A proline, its ring exposed on a helical stretch of the target, lay beneath two helices of the starting binder, a 66-residue minibinder. The target was a PEP-utilising enzyme mobile domain-containing protein from Actinomycetes, possibly just one domain of it. Nothing here was measured: all structures and binding effects were computational predictions.

Target sequence: MLGSTFDRMANNARITRNLPSGALVGHPASPGRAKGRVRVVDGPEEFSQFQPGEILVAKATAPAWTPLFTHAAAVVTDGGTLAAHASLVAREYGIPAVVGVGNATELLRTGQLVTVDGSAGTVEVECTAVELKGTAELPEPGA

Starting binder: GPFSIEEYRRFLRELRAAGRRSRVIRHFRRHFRLEMRSAGSDEEKFRVLKEYREDFRIVKRYLASQ

Backbone model:
Amino acid sequence: MLGSTFDRMANNARITRNLPSGALVGHPASPGRAKGRVRVVDGPEEFSQFQPGEILVAKATAPAWTPLFTHAAAVVTDGGTLAAHASLVAREYGIPAVVGVGNATELLRTGQLVTVDGSAGTVEVECTAVELKGTAELPEPGA
Amino acid sequence: GPFSIEEYRRFLRELRAAGRRSRVIRHFRRHFRLEMRSAGSDEEKFRVLKEYREDFRIVKRYLASQ
Repeated sequence: MLGSTFDRMANNARITRNLPSGALVGHPASPGRAKGRVRVVDGPEEFSQFQPGEILVAKATAPAWTPLFTHAAAVVTDGGTLAAHASLVAREYGIPAVVGVGNATELLRTGQLVTVDGSAGTVEVECTAVELKGTAELPEPGA
Repeated sequence: GPFSIEEYRRFLRELRAAGRRSRVIRHFRRHFRLEMRSAGSDEEKFRVLKEYREDFRIVKRYLASQ
């Protein structure tokens, strides 16, 4: 009776398409796809740093964070389920969201360019800023 | 218990008034109402009300600074 439902959920949760190196996986909380610069936000003291069109990356969100969703191109969180605040608000605003990634705030850094696929539940890092100590000595990003 | 129906109704009125000019506040209010409906005890309702009241102050301050 529950077997077919469980099988579909298990298949969805275990389908980890052959993703490019550096992809992060979480729950597909709000459908859609968006590309933008990461902004890691720890709490309300940092809200003013968030710029329109950035990807909001946080450990979790709460009702106080609602205004940032109006400017975010997408939302990515470490914790949370499909019922969490970030998931509900993102669906309300129609923006892509991936929740429950675990270590997104540790693996992503402000300024990184990423593509968030809220339908697939993935976050893919694009070309990153090169280190300041001699970009001419490093391979070109984007291979 | 610690949950006050009068505090709840007062907060809802505040959210309705503020929401007339702000889509953000209308969504905040909707989520508050959903969480209050999902709360299974007066203790949970008290915690939800306290959280949303505190967070609303932050939302108002942020919106005023924009």

That proline was P63. Together with A64, P67, F47 and Y93, it gave the target a largely nonpolar site, edged by the acidic E92. The binder faced it with helices 2 and 3. Each mutant was compared with the running best, initially the starting design.

The Y62K mutant was predicted to be strongly detrimental to binding. On binder helix 3, Y62 had rested against the target's F47, P67 and L68, and with lysine there was no reliable model of the complex. A flexible, charged chain was probably a poor substitute for a broad ring on this nonpolar patch.

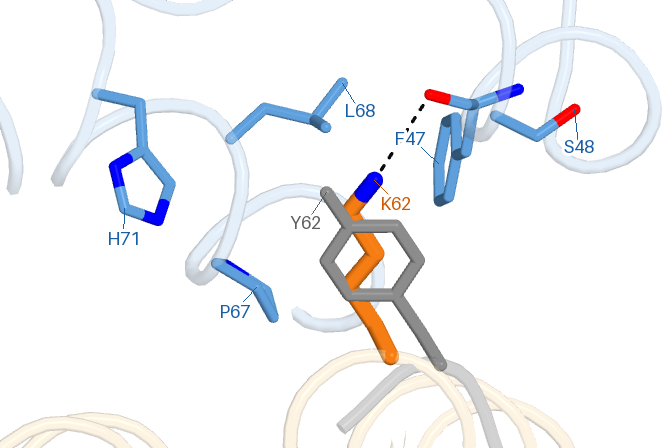
Y62K near target F47, P67 and L68, with the old side chain gray, the new one orange and target residues blue. Each close-up shows one of several predicted models, with close polar atoms joined by dashes; the description keeps to bonds found in a majority of the models.

Carrying E51T/V59I/Y62R, the binder was greatly impaired in predicted binding. These helix 3 positions had covered the target from P63 and A64 across to P67 and F47, and the mutant could not be placed with confidence. A positive charge at 62 was again a suspect, though the other edits may have contributed.

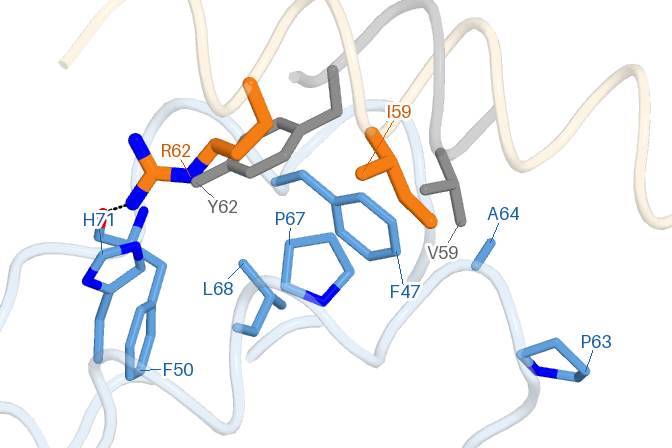
Y62R and V59I near target F47, A64, P67 and L68.

Introduced together, F28Y/I58K/Y62F severely compromised the computed affinity. Binder F28 had lain against target P63, and I58 against P44 and A64. No dependable pose emerged. The aromatic swaps only added or removed a hydroxyl, whereas I58K brought charge to a nonpolar contact, but their effects could not be separated.

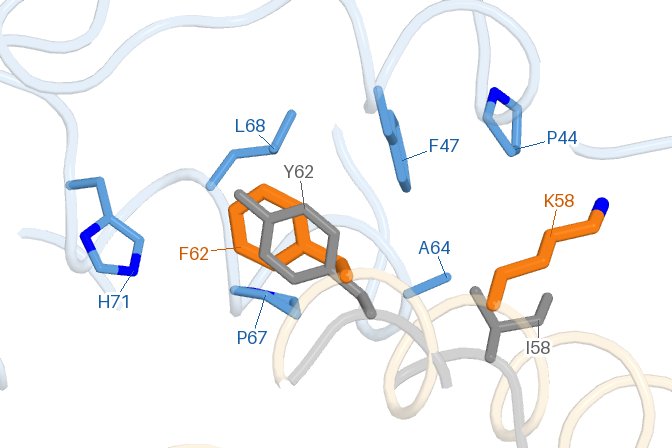
Y62F and I58K near target P44, F47, A64 and P67.

The I5R mutant was predicted to be beneficial and became the running best. Neither isoleucine nor arginine at this helix 1 position kept in contact with the target. Elsewhere, binder F28 gained a contact with target T66, so the effect may have been indirect, but the contacts did not reveal how.

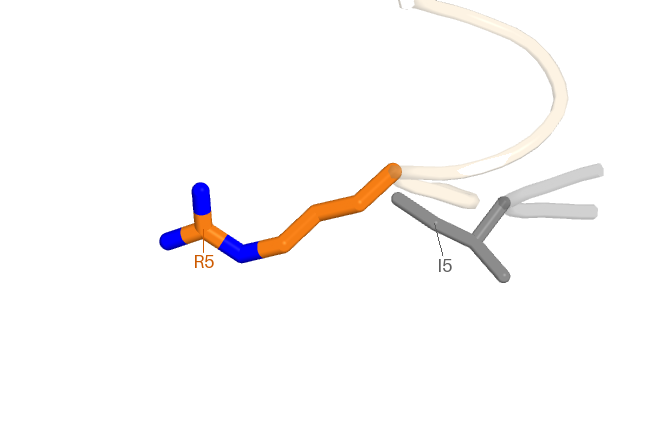
I5R, with no target residue close enough to be drawn.

With H31S/D55G, the binder improved in predicted binding, and both edits were carried forward. On helix 2, serine kept histidine's contact with target V89. On helix 3, glycine only grazed P63 and A64, giving up aspartate's hydrogen bond to the A64 backbone. Meanwhile, binder R30 reached target Y93, and H27 made a backbone hydrogen bond to it. Smaller residues may have let the helices settle closer, and removing the aspartate may have avoided the cost of burying a charge.

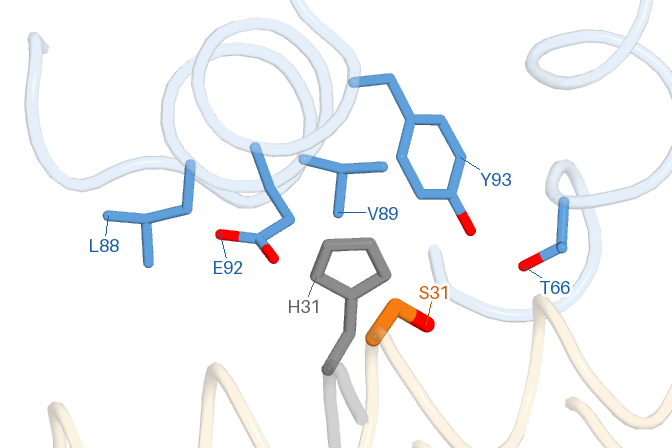
H31S near target L88, V89, E92 and Y93.

Introducing A17R left the computed affinity about the same, and the edit was not kept. This helix 1 position had no lasting contact with the target as either alanine or arginine, so the added charge apparently found no partner there.

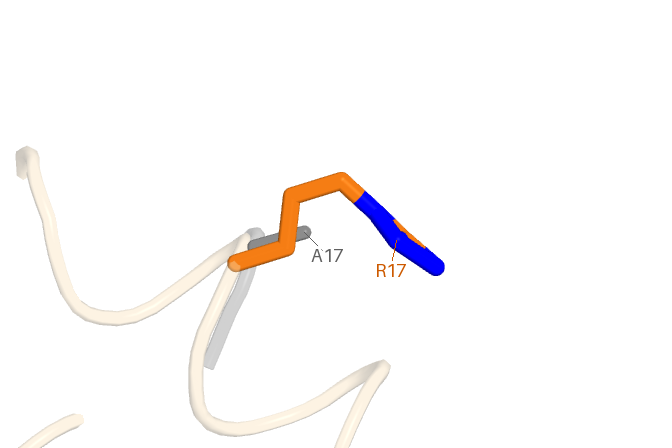
A17R, with no target residue near enough to appear.

The predicted effect of F28D/Y52F was strongly detrimental. Both original binder rings had touched target P63, with F28 also reaching T66, and the mutant had no trustworthy pose. Exchanging a ring for a carboxylate beside proline seemed the likelier cause, although Y52F was not tested alone.

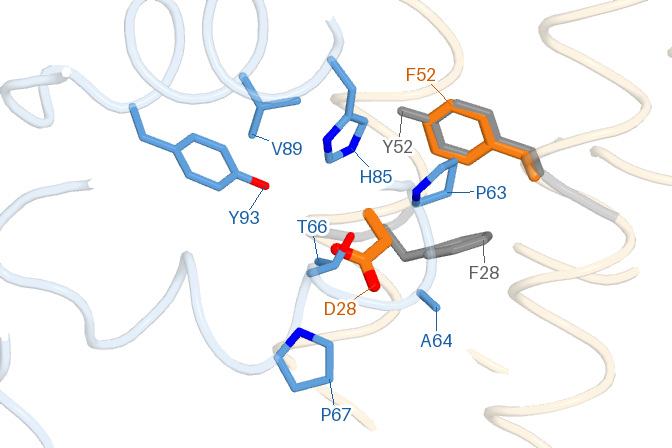
F28D and Y52F, laid onto the earlier design's pose, near target P63, T66 and P67.

Carrying I25W/H27F/V59I, the binder improved in predicted binding and became the running best. On helix 2, F27 kept histidine's contacts with target T70 and Y93 and added F69, though the backbone hydrogen bond was lost. A more hydrophobic ring plausibly suited these aromatic neighbours. I59 covered A64 and P67 as valine had, and position 25 stayed clear of the target. Binder R23 also gained a hydrogen bond to the T70 backbone. No edit could be credited individually.

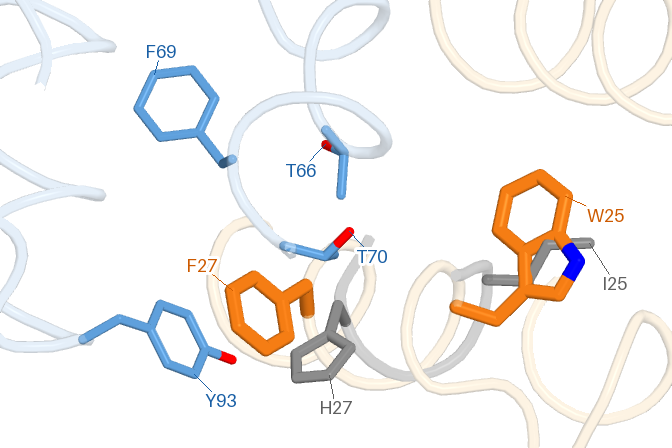
H27F and I25W, with target T66, F69, T70 and Y93.

The edits R23S/F28N/E35T gave a greatly compromised affinity in the prediction. Serine lost arginine's hold on target T70, threonine lost glutamate's faint contact with H85 and L88, and binder L34 left L88. N28 formed hydrogen bonds to T66 and the P63 backbone, but no longer lay against P63. The new polar bonds apparently did not repay the lost contact surface.

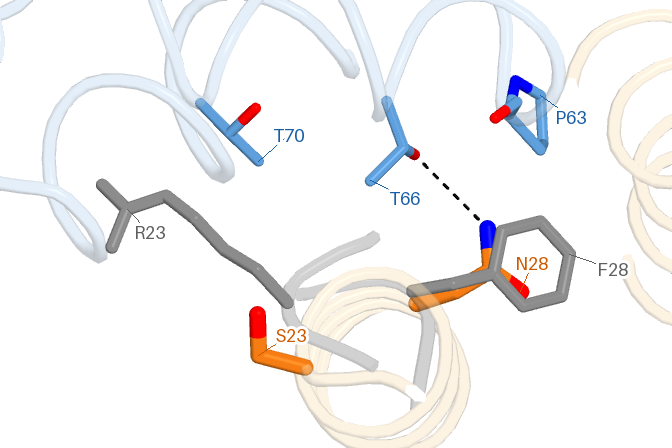
F28N and R23S near target P63, T66 and T70.

The F28N/S31Y/Y62F mutant was predicted to be highly detrimental. N28 again hydrogen-bonded to target P63 and T66, the bulky Y31 reached H85 and L88, and F62 added L68 to tyrosine's contacts. However, the pose shifted: binder F27 left F69 and T70, and R23 lost its hydrogen bond. The new contacts may have come at the expense of how helix 2 was seated.

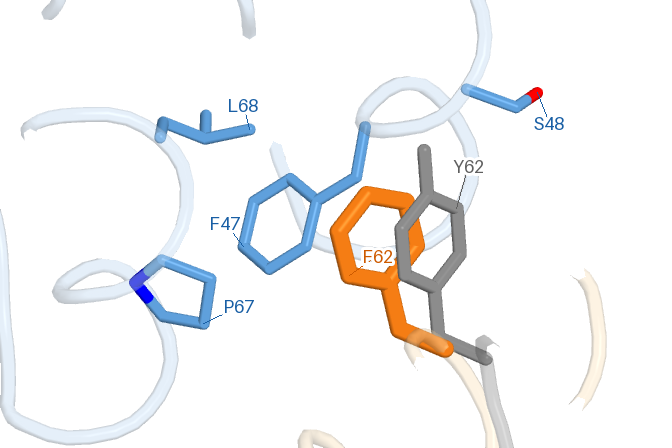
Y62F near target F47, S48, P67 and L68.

With F27R/F28Y/Y62F, the binder was impaired in predicted binding. R27 still touched target T70 and made a backbone hydrogen bond to Y93, but lacked the ring's packing against F69 and Y93. Y28 retained P63 and T66, while F62 lost P67. Binder R23 also lost its hydrogen bond, and R30 its contact with Y93. Thinner nonpolar coverage was a plausible cause.

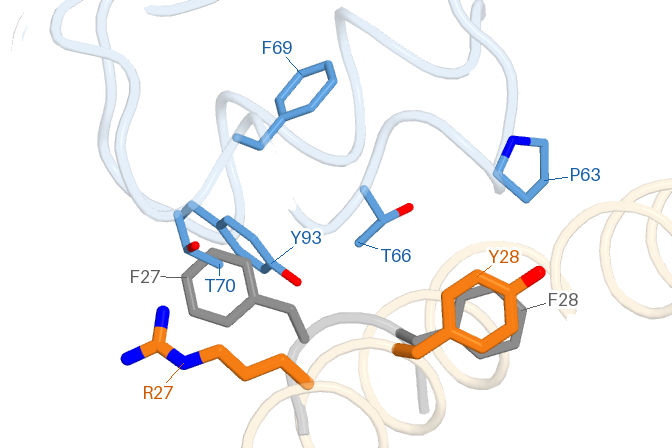
F27R and F28Y near target P63, T66, F69, T70 and Y93.

Introduced alone, E35W compromised the computed affinity. The helix 2 glutamate had only brushed target H85 and L88, and tryptophan touched A84 instead. Contacts were lost between binder R23 and the T70 backbone, L34 and E92, and E51 and P63. A large ring at the rim seemed to disturb the fit elsewhere.

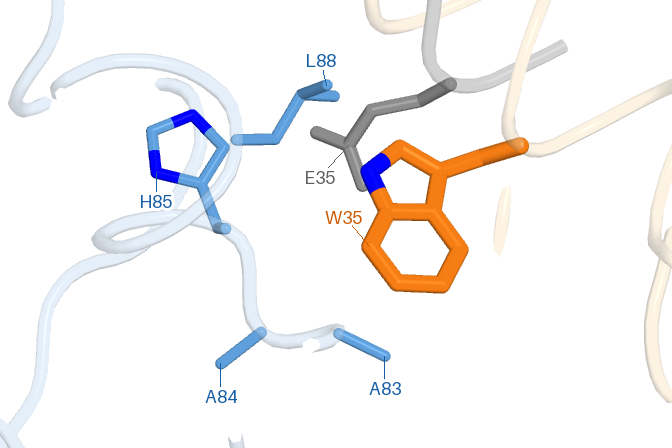
E35W near target A84, H85 and L88.

For the G55M mutant, the predicted verdict was strongly detrimental. Binder G55 had skimmed target P63 and A64, and with methionine no convincing complex was found. There was probably too little room for a long side chain, even a nonpolar one.

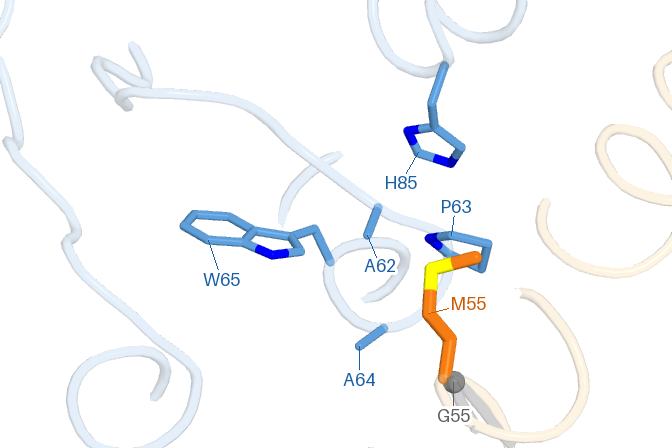
G55M, laid onto the earlier design's pose, near target A62, P63, A64 and W65.

Carrying R23E/V24I, the binder was essentially unchanged in predicted binding, so the running best stood. On helix 2, E23 still touched target T70 without the backbone hydrogen bond, and I24 met P67 as valine had. Binder F27 gained V89. Tolerance of a charge reversal suggested that the R23 hydrogen bond was dispensable, unless the other changes compensated.

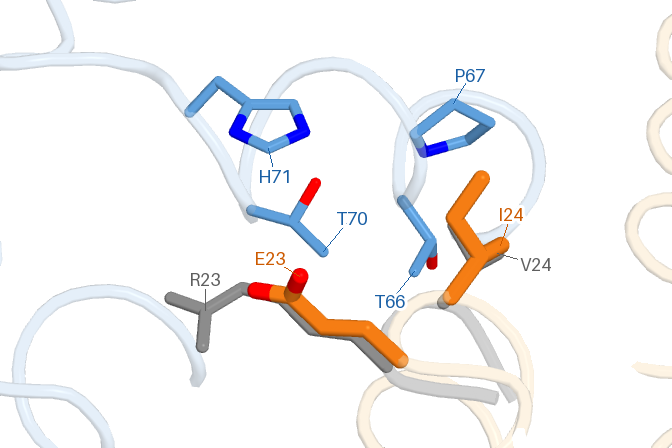
V24I and R23E near target T66, P67, T70 and H71.

Together, F28W/S31Y/G55M severely compromised the computed affinity. All were enlargements, at binder positions facing target P63, A64, T66 and V89, and the pose became unreliable. Crowding was a reasonable inference, but G55M had done as much alone, so little could be learned about the other edits.

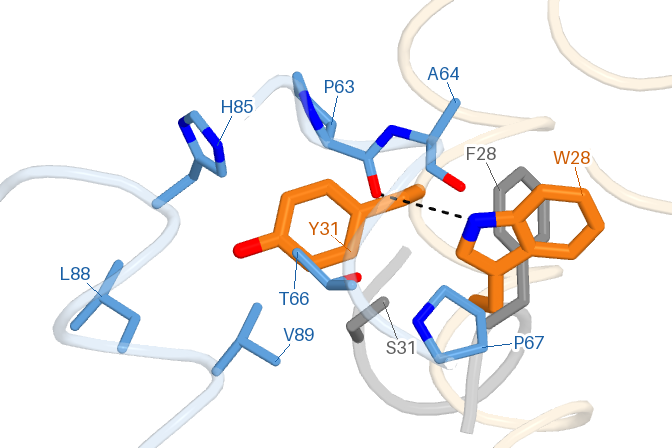
F28W and S31Y near target P63, T66, H85 and V89.

The I58Q/I59F mutant was predicted to be very detrimental. Glutamine kept target A64 but lost P44, while phenylalanine stayed on P67 and traded A64 for F47. Binder Y62 lost P67, F28 lost T66, and R23 lost its hydrogen bond. The larger ring may have displaced its neighbours while the polar glutamine weakened the helix 3 contact.

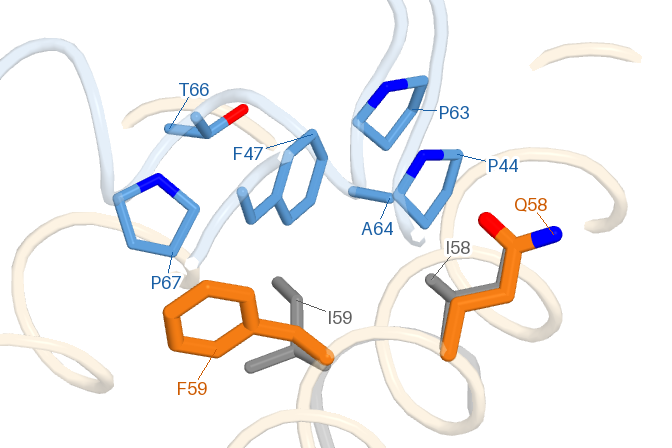
I59F and I58Q near target P44, F47, A64 and P67.

With E51D/I58A, the binder was impaired in predicted binding. D51 still met target P63, but alanine lost P44 and scarcely reached A64. Binder F27 also lost F69, although E35 gained H85. The shortened side chain at 58 was the more evident loss, without being isolated as the cause.

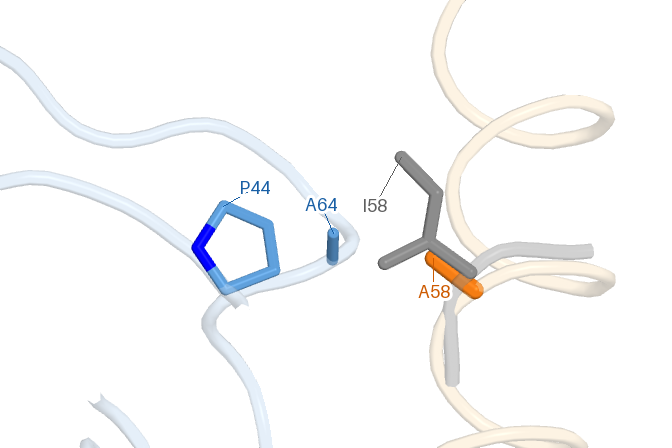
I58A near target P44 and A64.

Introducing S31H/G55D, which restored two starting residues, greatly compromised the computed affinity. H31 touched target L88 and V89, and D55 regained its contact with P63 and its hydrogen bond to the A64 backbone. Yet binder F27 came away from F69 and T70, and R23 lost its hydrogen bond. This supported the idea that small residues at one or both positions let helix 2 sit well.

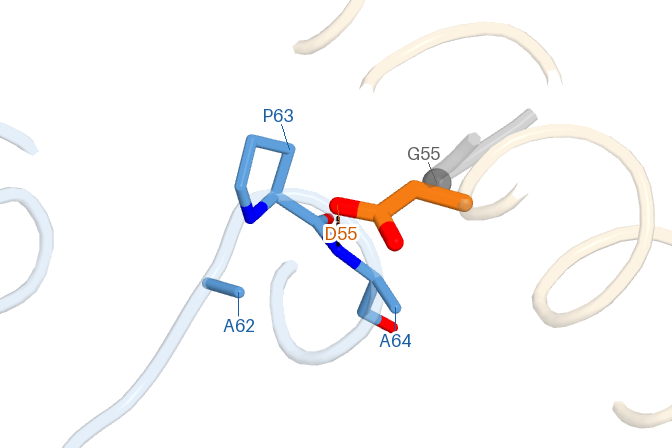
G55D near target A62, P63 and A64.

The F28L/R30A/E35D mutant was predicted to be strongly detrimental. Leucine preserved the contacts with target P63 and T66, and D35 gained a hydrogen bond to H85. Alanine, however, lost arginine's salt bridge to E92 and most of its contact with Y93, and binder L34 also left E92. Losing that charge pair may have mattered most, though the smaller residue at 28 could have contributed.

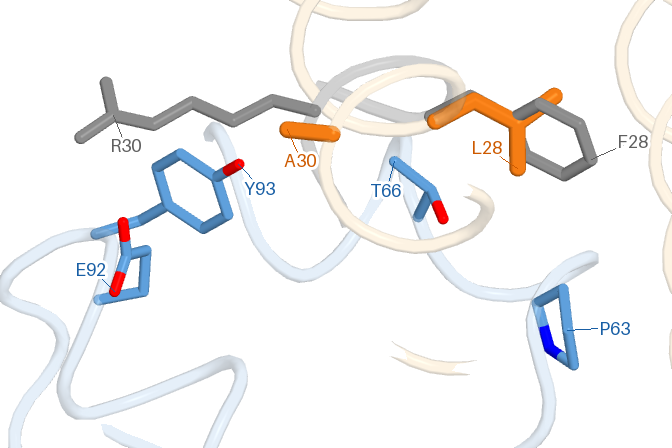
F28L and R30A near target P63, T66, E92 and Y93.

The best design overall carried I5R/I25W/H27F/H31S/D55G/V59I. It was predicted to bind far better than the start, with a confidently modelled interface.

Final binder: GPFSREEYRRFLRELRAAGRRSRVWRFFRRSFRLEMRSAGSDEEKFRVLKEYREGFRIIKRYLASQ

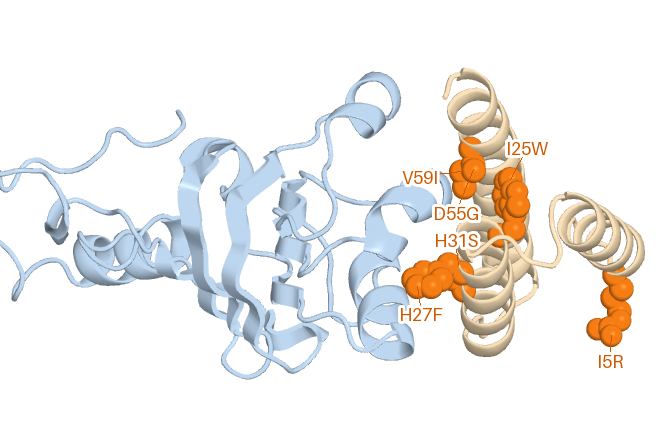
The final complex, with the target pale blue, the binder pale orange and side chains that differ from the start as orange spheres.

The predictions favored close, mostly nonpolar coverage of this target. On binder helix 2, that meant phenylalanine at 27 against F69, T70 and Y93, phenylalanine at 28 against P63 and T66, and valine or isoleucine at 24 against P67. R30 supplied a salt bridge to E92, with L34 alongside on L88 and E92. On helix 3, they favored E51 and Y52 around P63, branched aliphatic residues at 58 and 59 over P44, A64 and P67, and tyrosine at 62 against F47, S48 and P67. Positions 31 and 55 did best as serine and glycine.

They disfavored a long side chain at 55, a bulky ring at 35 and positive charge at 62. Less certainly, because these edits came only in combinations, they disfavored replacing F28, R30 or I58, placing arginine at 27, and adding bulk at 31 or a ring at 59. Extra hydrogen bonds did not rescue mutants that gave up nonpolar packing or the salt bridge.